# Side-chain recognition between a minibinder and a VapC family toxin

The target was a type II toxin-antitoxin system VapC family toxin from a Chlorobiales bacterium.

Target sequence: MMLLDTNIFLEILLQQSKEALAKTFINSQKKGSLFLSNYSLDSIGLKLYWTKKMNLLDQFGYDLKAAEISLLTLGTDDLSTLASDLQKWKLDFDDAYQYTLAKKHGLDLVSFDTDFDKTDLKRIEPQ

Starting minibinder: NNEEDFSPETKAMVRYFRRKEHKYLVKVENAKDGDFEENEAFVEGLLAEFEEGKELQPEDEDLVAVLDELIEELKEAREEYRARQ

Backbone model:
Amino acid sequence: MMLLDTNIFLEILLQQSKEALAKTFINSQKKGSLFLSNYSLDSIGLKLYWTKKMNLLDQFGYDLKAAEISLLTLGTDDLSTLASDLQKWKLDFDDAYQYTLAKKHGLDLVSFDTDFDKTDLKRIEPQ
Amino acid sequence: NNEEDFSPETKAMVRYFRRKEHKYLVKVENAKDGDFEENEAFVEGLLAEFEEGKELQPEDEDLVAVLDELIEELKEAREEYRARQ
């Protein structure tokens, strides 16, 4: 069970240099074992918006459904934990949100961002 | 520019870019020996992304002004980080 970080999806949607690694990784996983956060969804949406690529939003939704990637969100009861995790690990807010969500649900994190390596969270980098 | 007066759309885009800058500032504040090349590549990517924001949103003068400021802040932070090496 794994949480996919924002950069994994952006590599695919925007056909960046690591697109093939991200696609191969996702396609090798059991359906229903992958998640994204509502925070990642917001960031992806804004990235598509200011790059004038909102035409990719429908395709993104279909891809999430086809891969059975489920959306997760923190609730208001999680805010004390988020604040504590942010201070404990000295993460930026984006990374702290992803960390707290992954820990809450017992997920490993899939990300190209090495900043998580200073935490006790297992980071998986697509090869 | 008074960010309270930005349109909701511009505020959302500003929030996006400020969070990206914050990520770099945290990376360099907590950098370990051996992180230099990775952090240099990261900020180079951010500078290019922020310049692209200006190129693709030229009519949003408020966003462009914020991006200009953030680009200068990133360059200053990069110079300070380089000086510590």

All structures and changes in binding described here were computed, not measured.

## K27R

Lys27, in the binder's first helix, formed salt bridges with the target's Asp113 and Asp115 and rested against the latter. The K27R variant, modelled in complex with the target, was seemingly a stronger binder and became the current lead.

Arg27 retained only the bridge to Asp113, and the binder's Ala12 eased away from the target's Leu46. Arginine's broad, charged guanidinium group pairs well with carboxylates, but the contacts alone did not explain the gain.

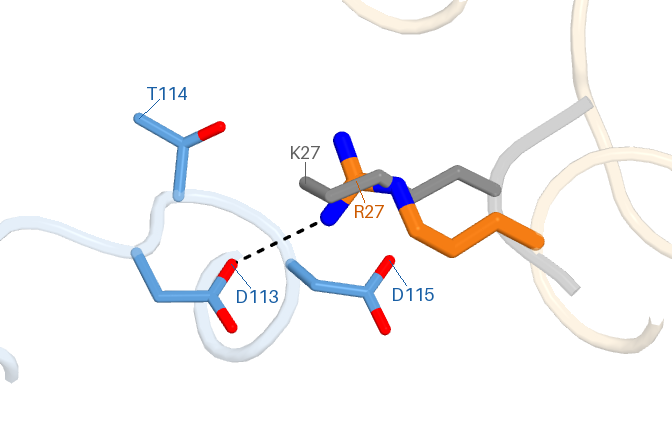
K27R beside the target's Asp113, Thr114 and Asp115, with the old side chain in gray, the new one in orange and target residues in blue. Only one of the repeated predictions is pictured each time, with dashes for its possible hydrogen bonds; the description keeps to bonds found in a majority of the models.

## A12I/E38S

The binder's Ala12, in the first helix, grazed the target's Leu46, while its Glu38, in the second, hydrogen-bonded to the target's Thr114. With A12I/E38S in place, predicted binding was far worse.

The variant could not be placed reliably on the target. A branched isoleucine may have crowded the space beside Leu46, or serine may have been too short to reach Thr114; the two effects could not be separated.

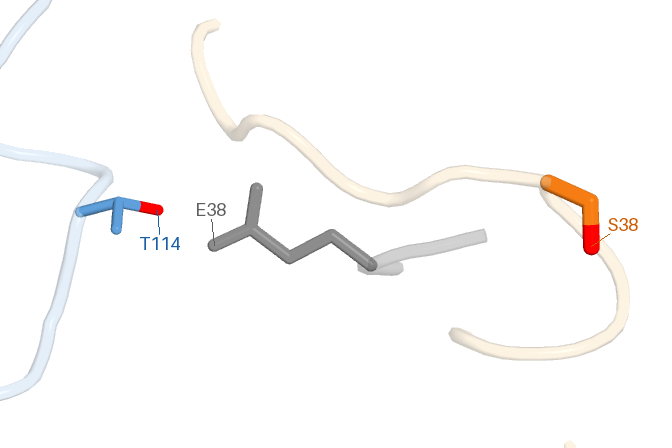
E38S near the target's Thr114, with the variant superimposed on the earlier design's pose.

## E38K

Here the binder's Glu38, the hydrogen-bond partner of the target's Thr114, was changed alone. After E38K, the binder was expected to bind more tightly, and this variant became the current lead.

Lys38 formed a salt bridge with the target's Asp115, and the binder's Arg27 now bridged Asp95 and Asp115 as well as Asp113. The binder's Lys23 lost its bridge to the target's Asp113, and its Asn30 lost a hydrogen bond to the backbone of the target's Lys90. Reversing the charge probably helped by replacing repulsion with attraction at the edge of an acidic patch.

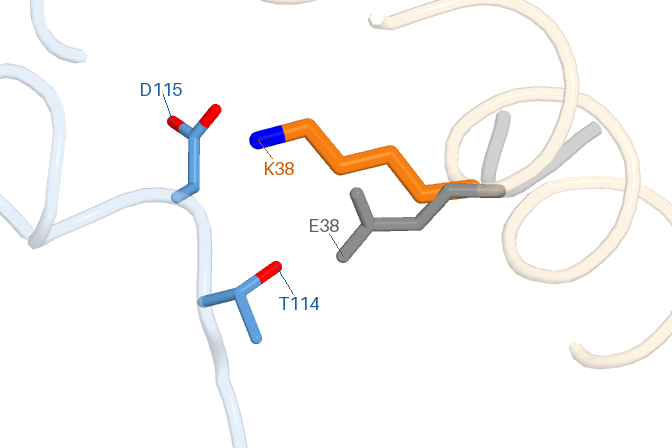
E38K with the target's Thr114 and Asp115.

## E9P/R27K

Early in the binder's first helix, Glu9 lay against the target's Tyr49; farther along, Arg27 engaged the target's Asp95, Asp113 and Asp115. The computed verdict on E9P/R27K was that binding fell sharply.

Pro9 still met Tyr49. Lys27 held Asp113 and Asp115 but not Asp95, while the binder's Asn30 regained its bond to the target's Lys90 backbone. The smaller charge network may have been costly, as may a rigid proline directly after the binder's Pro8, but this variant could not apportion the loss.

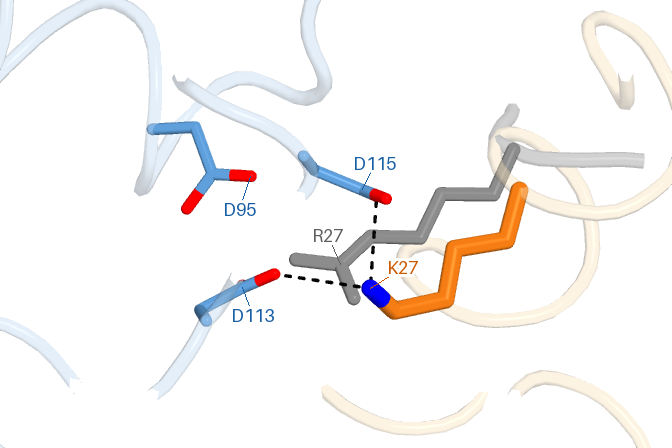
R27K among the target's Asp95, Asp113 and Asp115.

## P8E

Pro8, near the start of the binder's first helix, had no lasting contact with the target. The predicted outcome of P8E was essentially no change in affinity, and the current lead was retained.

Glu8 found no partner either. The position apparently lay too far from the target for its shape or charge to matter much.

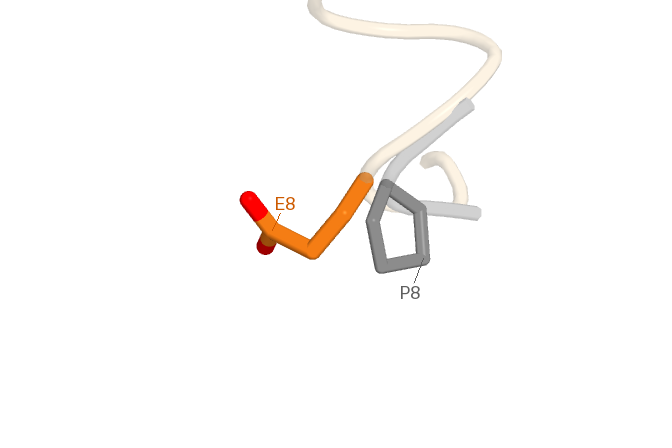
P8E, with no target residue near enough to be drawn.

## V26L

Val26, in the binder's first helix, sat against Leu91 and Asp92 in a target loop. The V26L variant was predicted to bind the target less well.

Leu26 touched the same residues, but its neighbours rearranged. The binder's Lys23 gained bridges to the target's Asp113 and Asp115, whereas its Arg27 lost the target's Asp95 and its Asn30 no longer leaned on the target's Lys90. The longer side chain may have nudged the helix out of its best fit, a cost that the new salt bridges apparently did not repay.

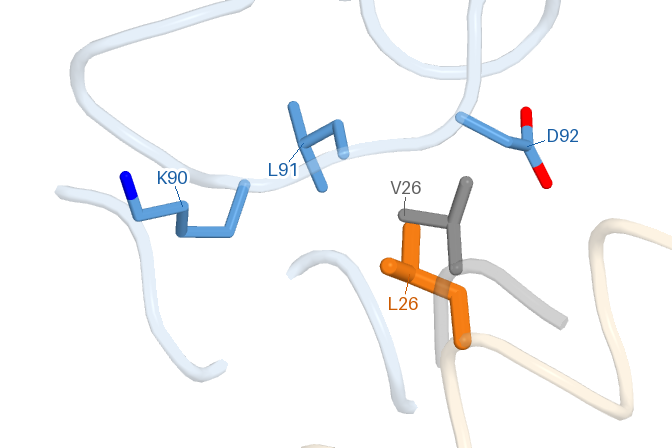
V26L against the target's Lys90, Leu91 and Asp92.

## R27K

The binder's Arg27, spanning the target's Asp95, Asp113 and Asp115, was returned to lysine with no accompanying change. Modelled with the target, the R27K variant appeared to be a weaker binder.

Lys27 bridged only Asp115. The binder's Val26 lost touch with the target's Leu91, although its Asn30 recovered the bond to the target's Lys90 backbone. Guanidinium can donate hydrogen bonds across a wider span than lysine's amino group, which probably suited these clustered aspartates. The loss was smaller than with E9P/R27K, suggesting that Pro9 had carried a cost of its own.

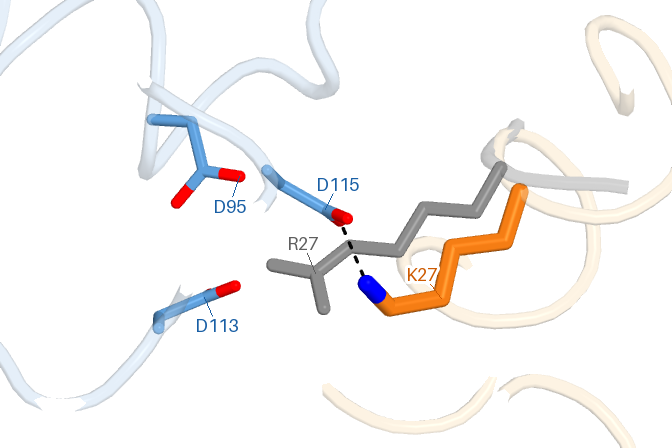
R27K as a single change, facing the target's Asp95, Asp113 and Asp115.

## R27L

The binder's Arg27 offered both charge pairing with the target's aspartates and close packing against Asp115. With leucine in its place, the binder was computed to bind far worse.

Leu27 preserved the packing but could form no salt bridges, and the binder's Lys38 also let go of the target's Asp115. New contacts from the binder's Lys23 to the target's Asp113, and from its Leu56 to the target's Trp50, did not compensate. The predicted order of arginine, then lysine, then leucine implied that positive charge was the first requirement here and its geometry the second.

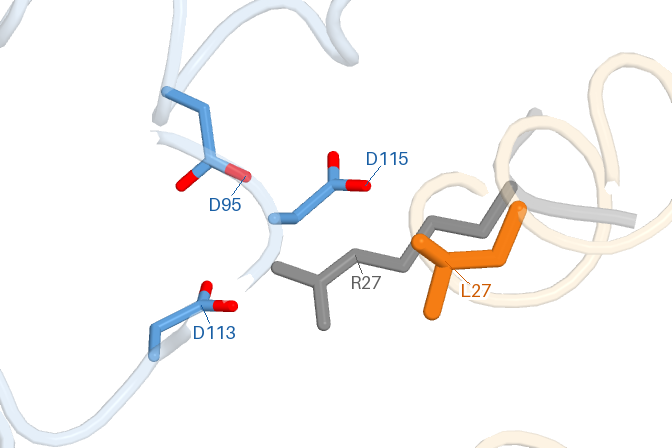
R27L with the target's Asp95, Asp113 and Asp115.

## Y16L

Tyr16, in the binder's first helix, nestled against Leu46, Lys47 and Trp50 along a target helix. After Y16L, the binder was expected to bind much more loosely.

No dependable bound arrangement emerged. Leucine is hydrophobic but shorter than tyrosine and lacks its flat ring, so it probably could not cover the same surface. Tyr16 thus appeared to be an anchor.

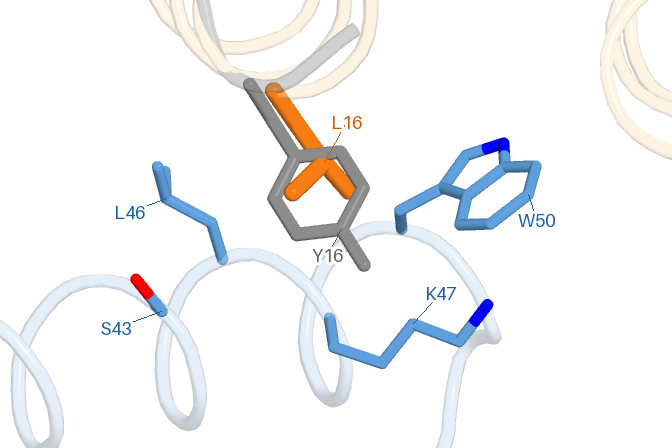
Y16L beside the target's Ser43, Leu46, Lys47 and Trp50.

## H22N/P58E

His22, in the binder's first helix, only brushed the target's Asp92, and Pro58, in a binder loop after the second helix, made no sustained target contact. The computed verdict on H22N/P58E was that binding rose, making this variant the current lead.

Asn22 was just as marginal a contact, and Glu58 found no steady partner. The binder's neighbouring Gln57, however, now settled against the target's Trp50. Removing proline may have freed the loop to fit better, but the evidence was indirect and neither change could be credited alone.

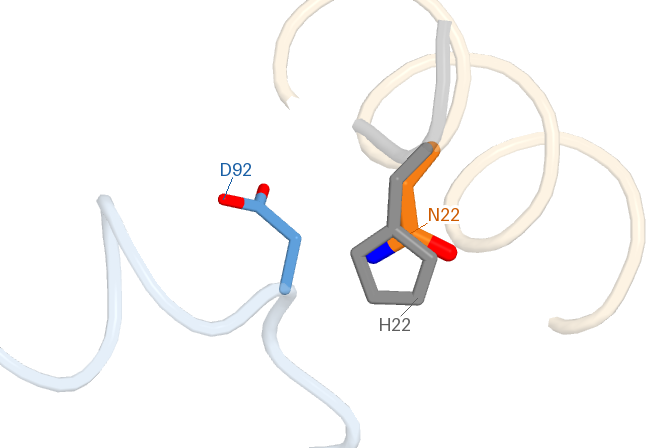
H22N near the target's Asp92.

## K23E/R27K

In the binder's first helix, Lys23 lay against the target's Asp92 and bridged both Asp92 and Asp95; one turn on, Arg27 bridged the target's Asp95, Asp113 and Asp115. The predicted outcome of K23E/R27K was a large loss of affinity.

Glu23 brought a negative charge close to Asp92, Asp95 and Asp113. Lys27 missed Asp95, while the binder's Asn30 again bonded to the target's Lys90 backbone. R27K alone had cost less in the previous lead, so repulsion at position 23 probably deepened the loss.

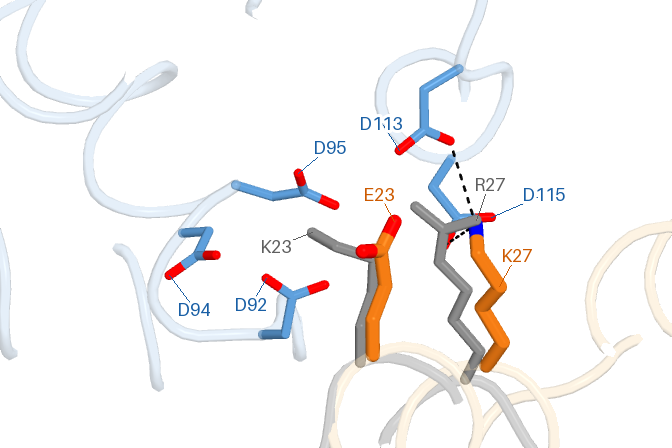
K23E/R27K facing the target's Asp92, Asp94, Asp95, Asp113 and Asp115.

## E9Q/G53V

The binder's Glu9 rested on the target's Tyr49, and its Gly53, in the second helix, lay just within reach of the target's Trp50. The E9Q/G53V variant was predicted to bind the target much less well.

Gln9 kept the Tyr49 contact, and Val53 pressed against Trp50. The binder's Tyr16 lost the target's Lys47 and Trp50 and touched Ser43 instead, while its Arg15 lost a salt bridge to the target's Asp42. Valine may have wedged into space that glycine had left open, displacing the anchor, though it was not tested alone.

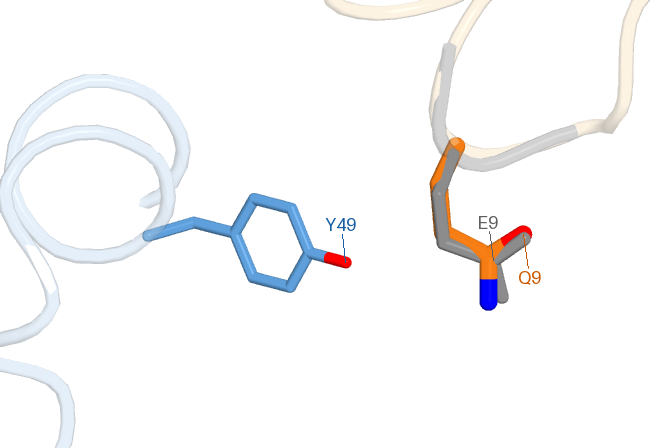
E9Q next to the target's Tyr49.

## R19Y

Arg19, in the binder's first helix, lay along the target's Tyr39 and hydrogen-bonded to it. In the modelled complex, the R19Y variant was seemingly a much weaker binder.

Tyr19 maintained the contact without the hydrogen bond, and the binder's Arg27 lost its bridge to the target's Asp115. A stiff, neutral ring was probably a poor substitute for a flexible, positively charged donor so near the target's acidic patch.

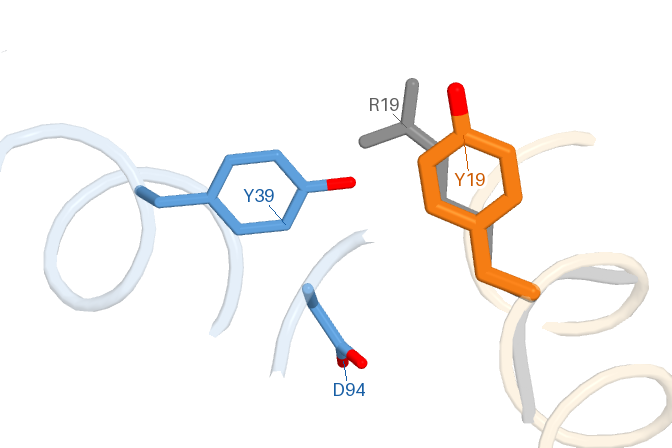
R19Y with the target's Tyr39 and Asp94.

## K23H

The binder's Lys23, which paired with the target's Asp92 and Asp95, was replaced by histidine. With K23H in place, predicted binding was worse.

His23 still touched Asp92 and hydrogen-bonded to both aspartates, but the salt bridges were gone. The binder's Arg27 also lost its bridges to the target's Asp95 and Asp115. Histidine is mostly uncharged at neutral pH, and its hydrogen bonds apparently replaced lysine's charge pairing only in part.

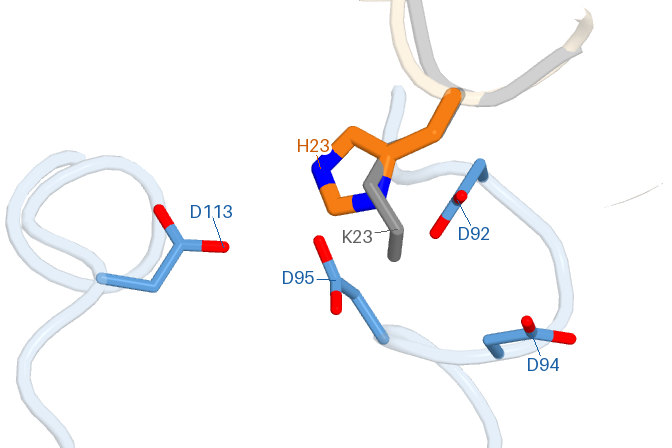
K23H among the target's Asp92, Asp94, Asp95 and Asp113.

## E9I

The binder's Glu9, lying against the target's Tyr49, was exchanged for a hydrophobic residue. After E9I, the binder was expected to bind about as before, and the change was not carried forward.

Ile9 also met Tyr49, while the binder's Ala12 and Tyr16 picked up contacts with the target's Leu46 and Ser43, respectively. Glutamate's charge seemed dispensable here, which pointed toward Val53 as the likelier source of the loss in E9Q/G53V.

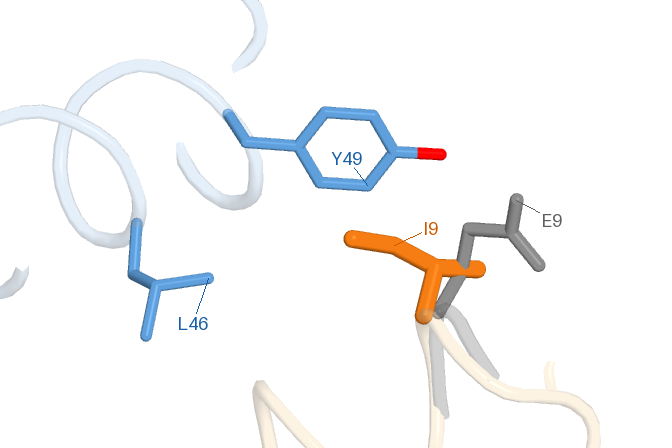
E9I beside the target's Leu46 and Tyr49.

## K38R/L56V

In the binder's second helix, Lys38 bridged the target's Asp115, while Leu56 touched the target's Thr51 and made a backbone hydrogen bond to its Lys52. The computed verdict on K38R/L56V was that binding stayed roughly level, so the current lead stood.

Arg38 kept the bridge and added hydrogen bonds to the side chain and backbone of the target's Thr114. Val56 preserved leucine's interactions and also leaned on Lys52. Both changes may have been conservative enough to matter little, or a gain at one site may have offset a loss at the other.

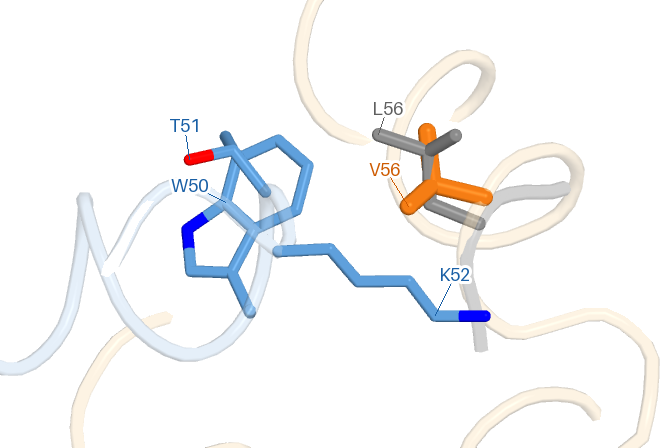
L56V near the target's Trp50, Thr51 and Lys52.

## K23N/E52Y

The binder's Lys23 bridged the target's Asp92 and Asp95, and its Glu52, in the second helix, lay against the target's Trp50. For K23N/E52Y, the prediction was a large loss of affinity.

Asn23 still touched Asp92 but traded its salt bridges for a hydrogen bond to the target's Asp94. The binder's Arg27 gained the target's Asp92 and lost Asp115, while Tyr52 remained against Trp50. The result fitted a need for positive charge at position 23, although the bulk of Tyr52 may also have contributed.

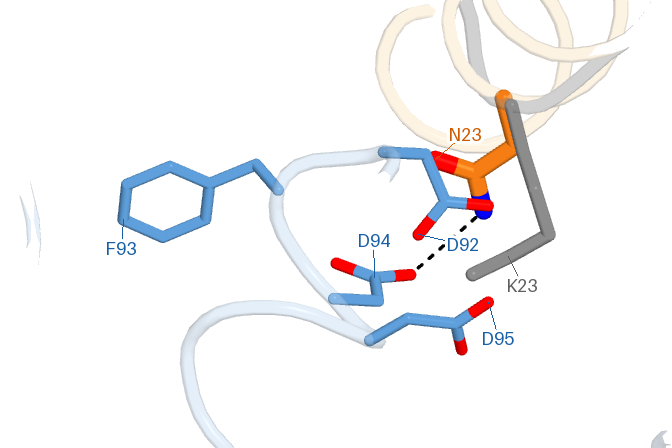
K23N with the target's Asp92, Phe93, Asp94 and Asp95.

## The final design and the target's preferences

The best design carried H22N/K27R/E38K/P58E. It was predicted to bind far better than the starting minibinder, with a confidently modelled interface.

Final sequence: NNEEDFSPETKAMVRYFRRKENKYLVRVENAKDGDFEKNEAFVEGLLAEFEEGKELQEEDEDLVAVLDELIEELKEAREEYRARQ

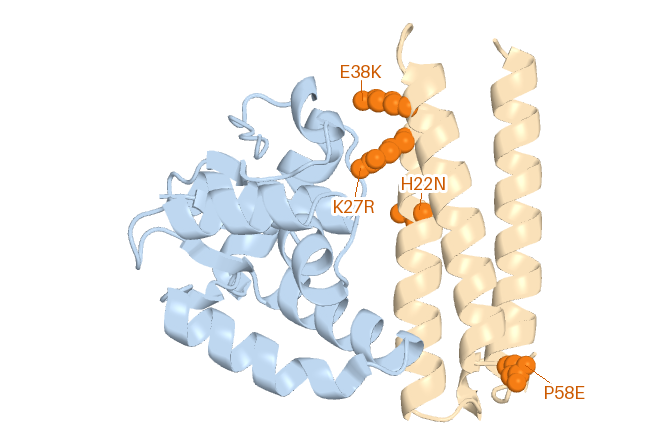
The whole final complex, with the target in pale blue, the binder in pale orange and side chains that differ from the start as orange spheres.

The predictions favored positive charge opposite the target's Asp92, Asp95, Asp113 and Asp115. On the binder, this meant lysine at 23, arginine at 27 and lysine, or possibly arginine, at 38. Nearby, they preferred arginine to tyrosine at binder position 19, for its bond to the target's Tyr39, and compact valine to leucine at 26.

Around the target's Leu46, Lys47, Tyr49 and Trp50, they favored a close fit built on the binder's aromatic Tyr16, supported by Met13, Phe17 and Gln57. Salt bridges from the binder's Arg15, Glu49 and Glu59 to the target's Asp42, Lys47 and Lys52, respectively, bordered this surface, though these binder positions were never varied. Asn22 and Glu58 were favored as a pair, while binder position 8 tolerated glutamate and position 9 isoleucine.

The predictions argued against neutral or acidic side chains at binder positions 23 and 27 and against giving up the ring at 16. Less certainly, since these came only in paired changes, they disfavored proline at 9 and added bulk at 12 or 53.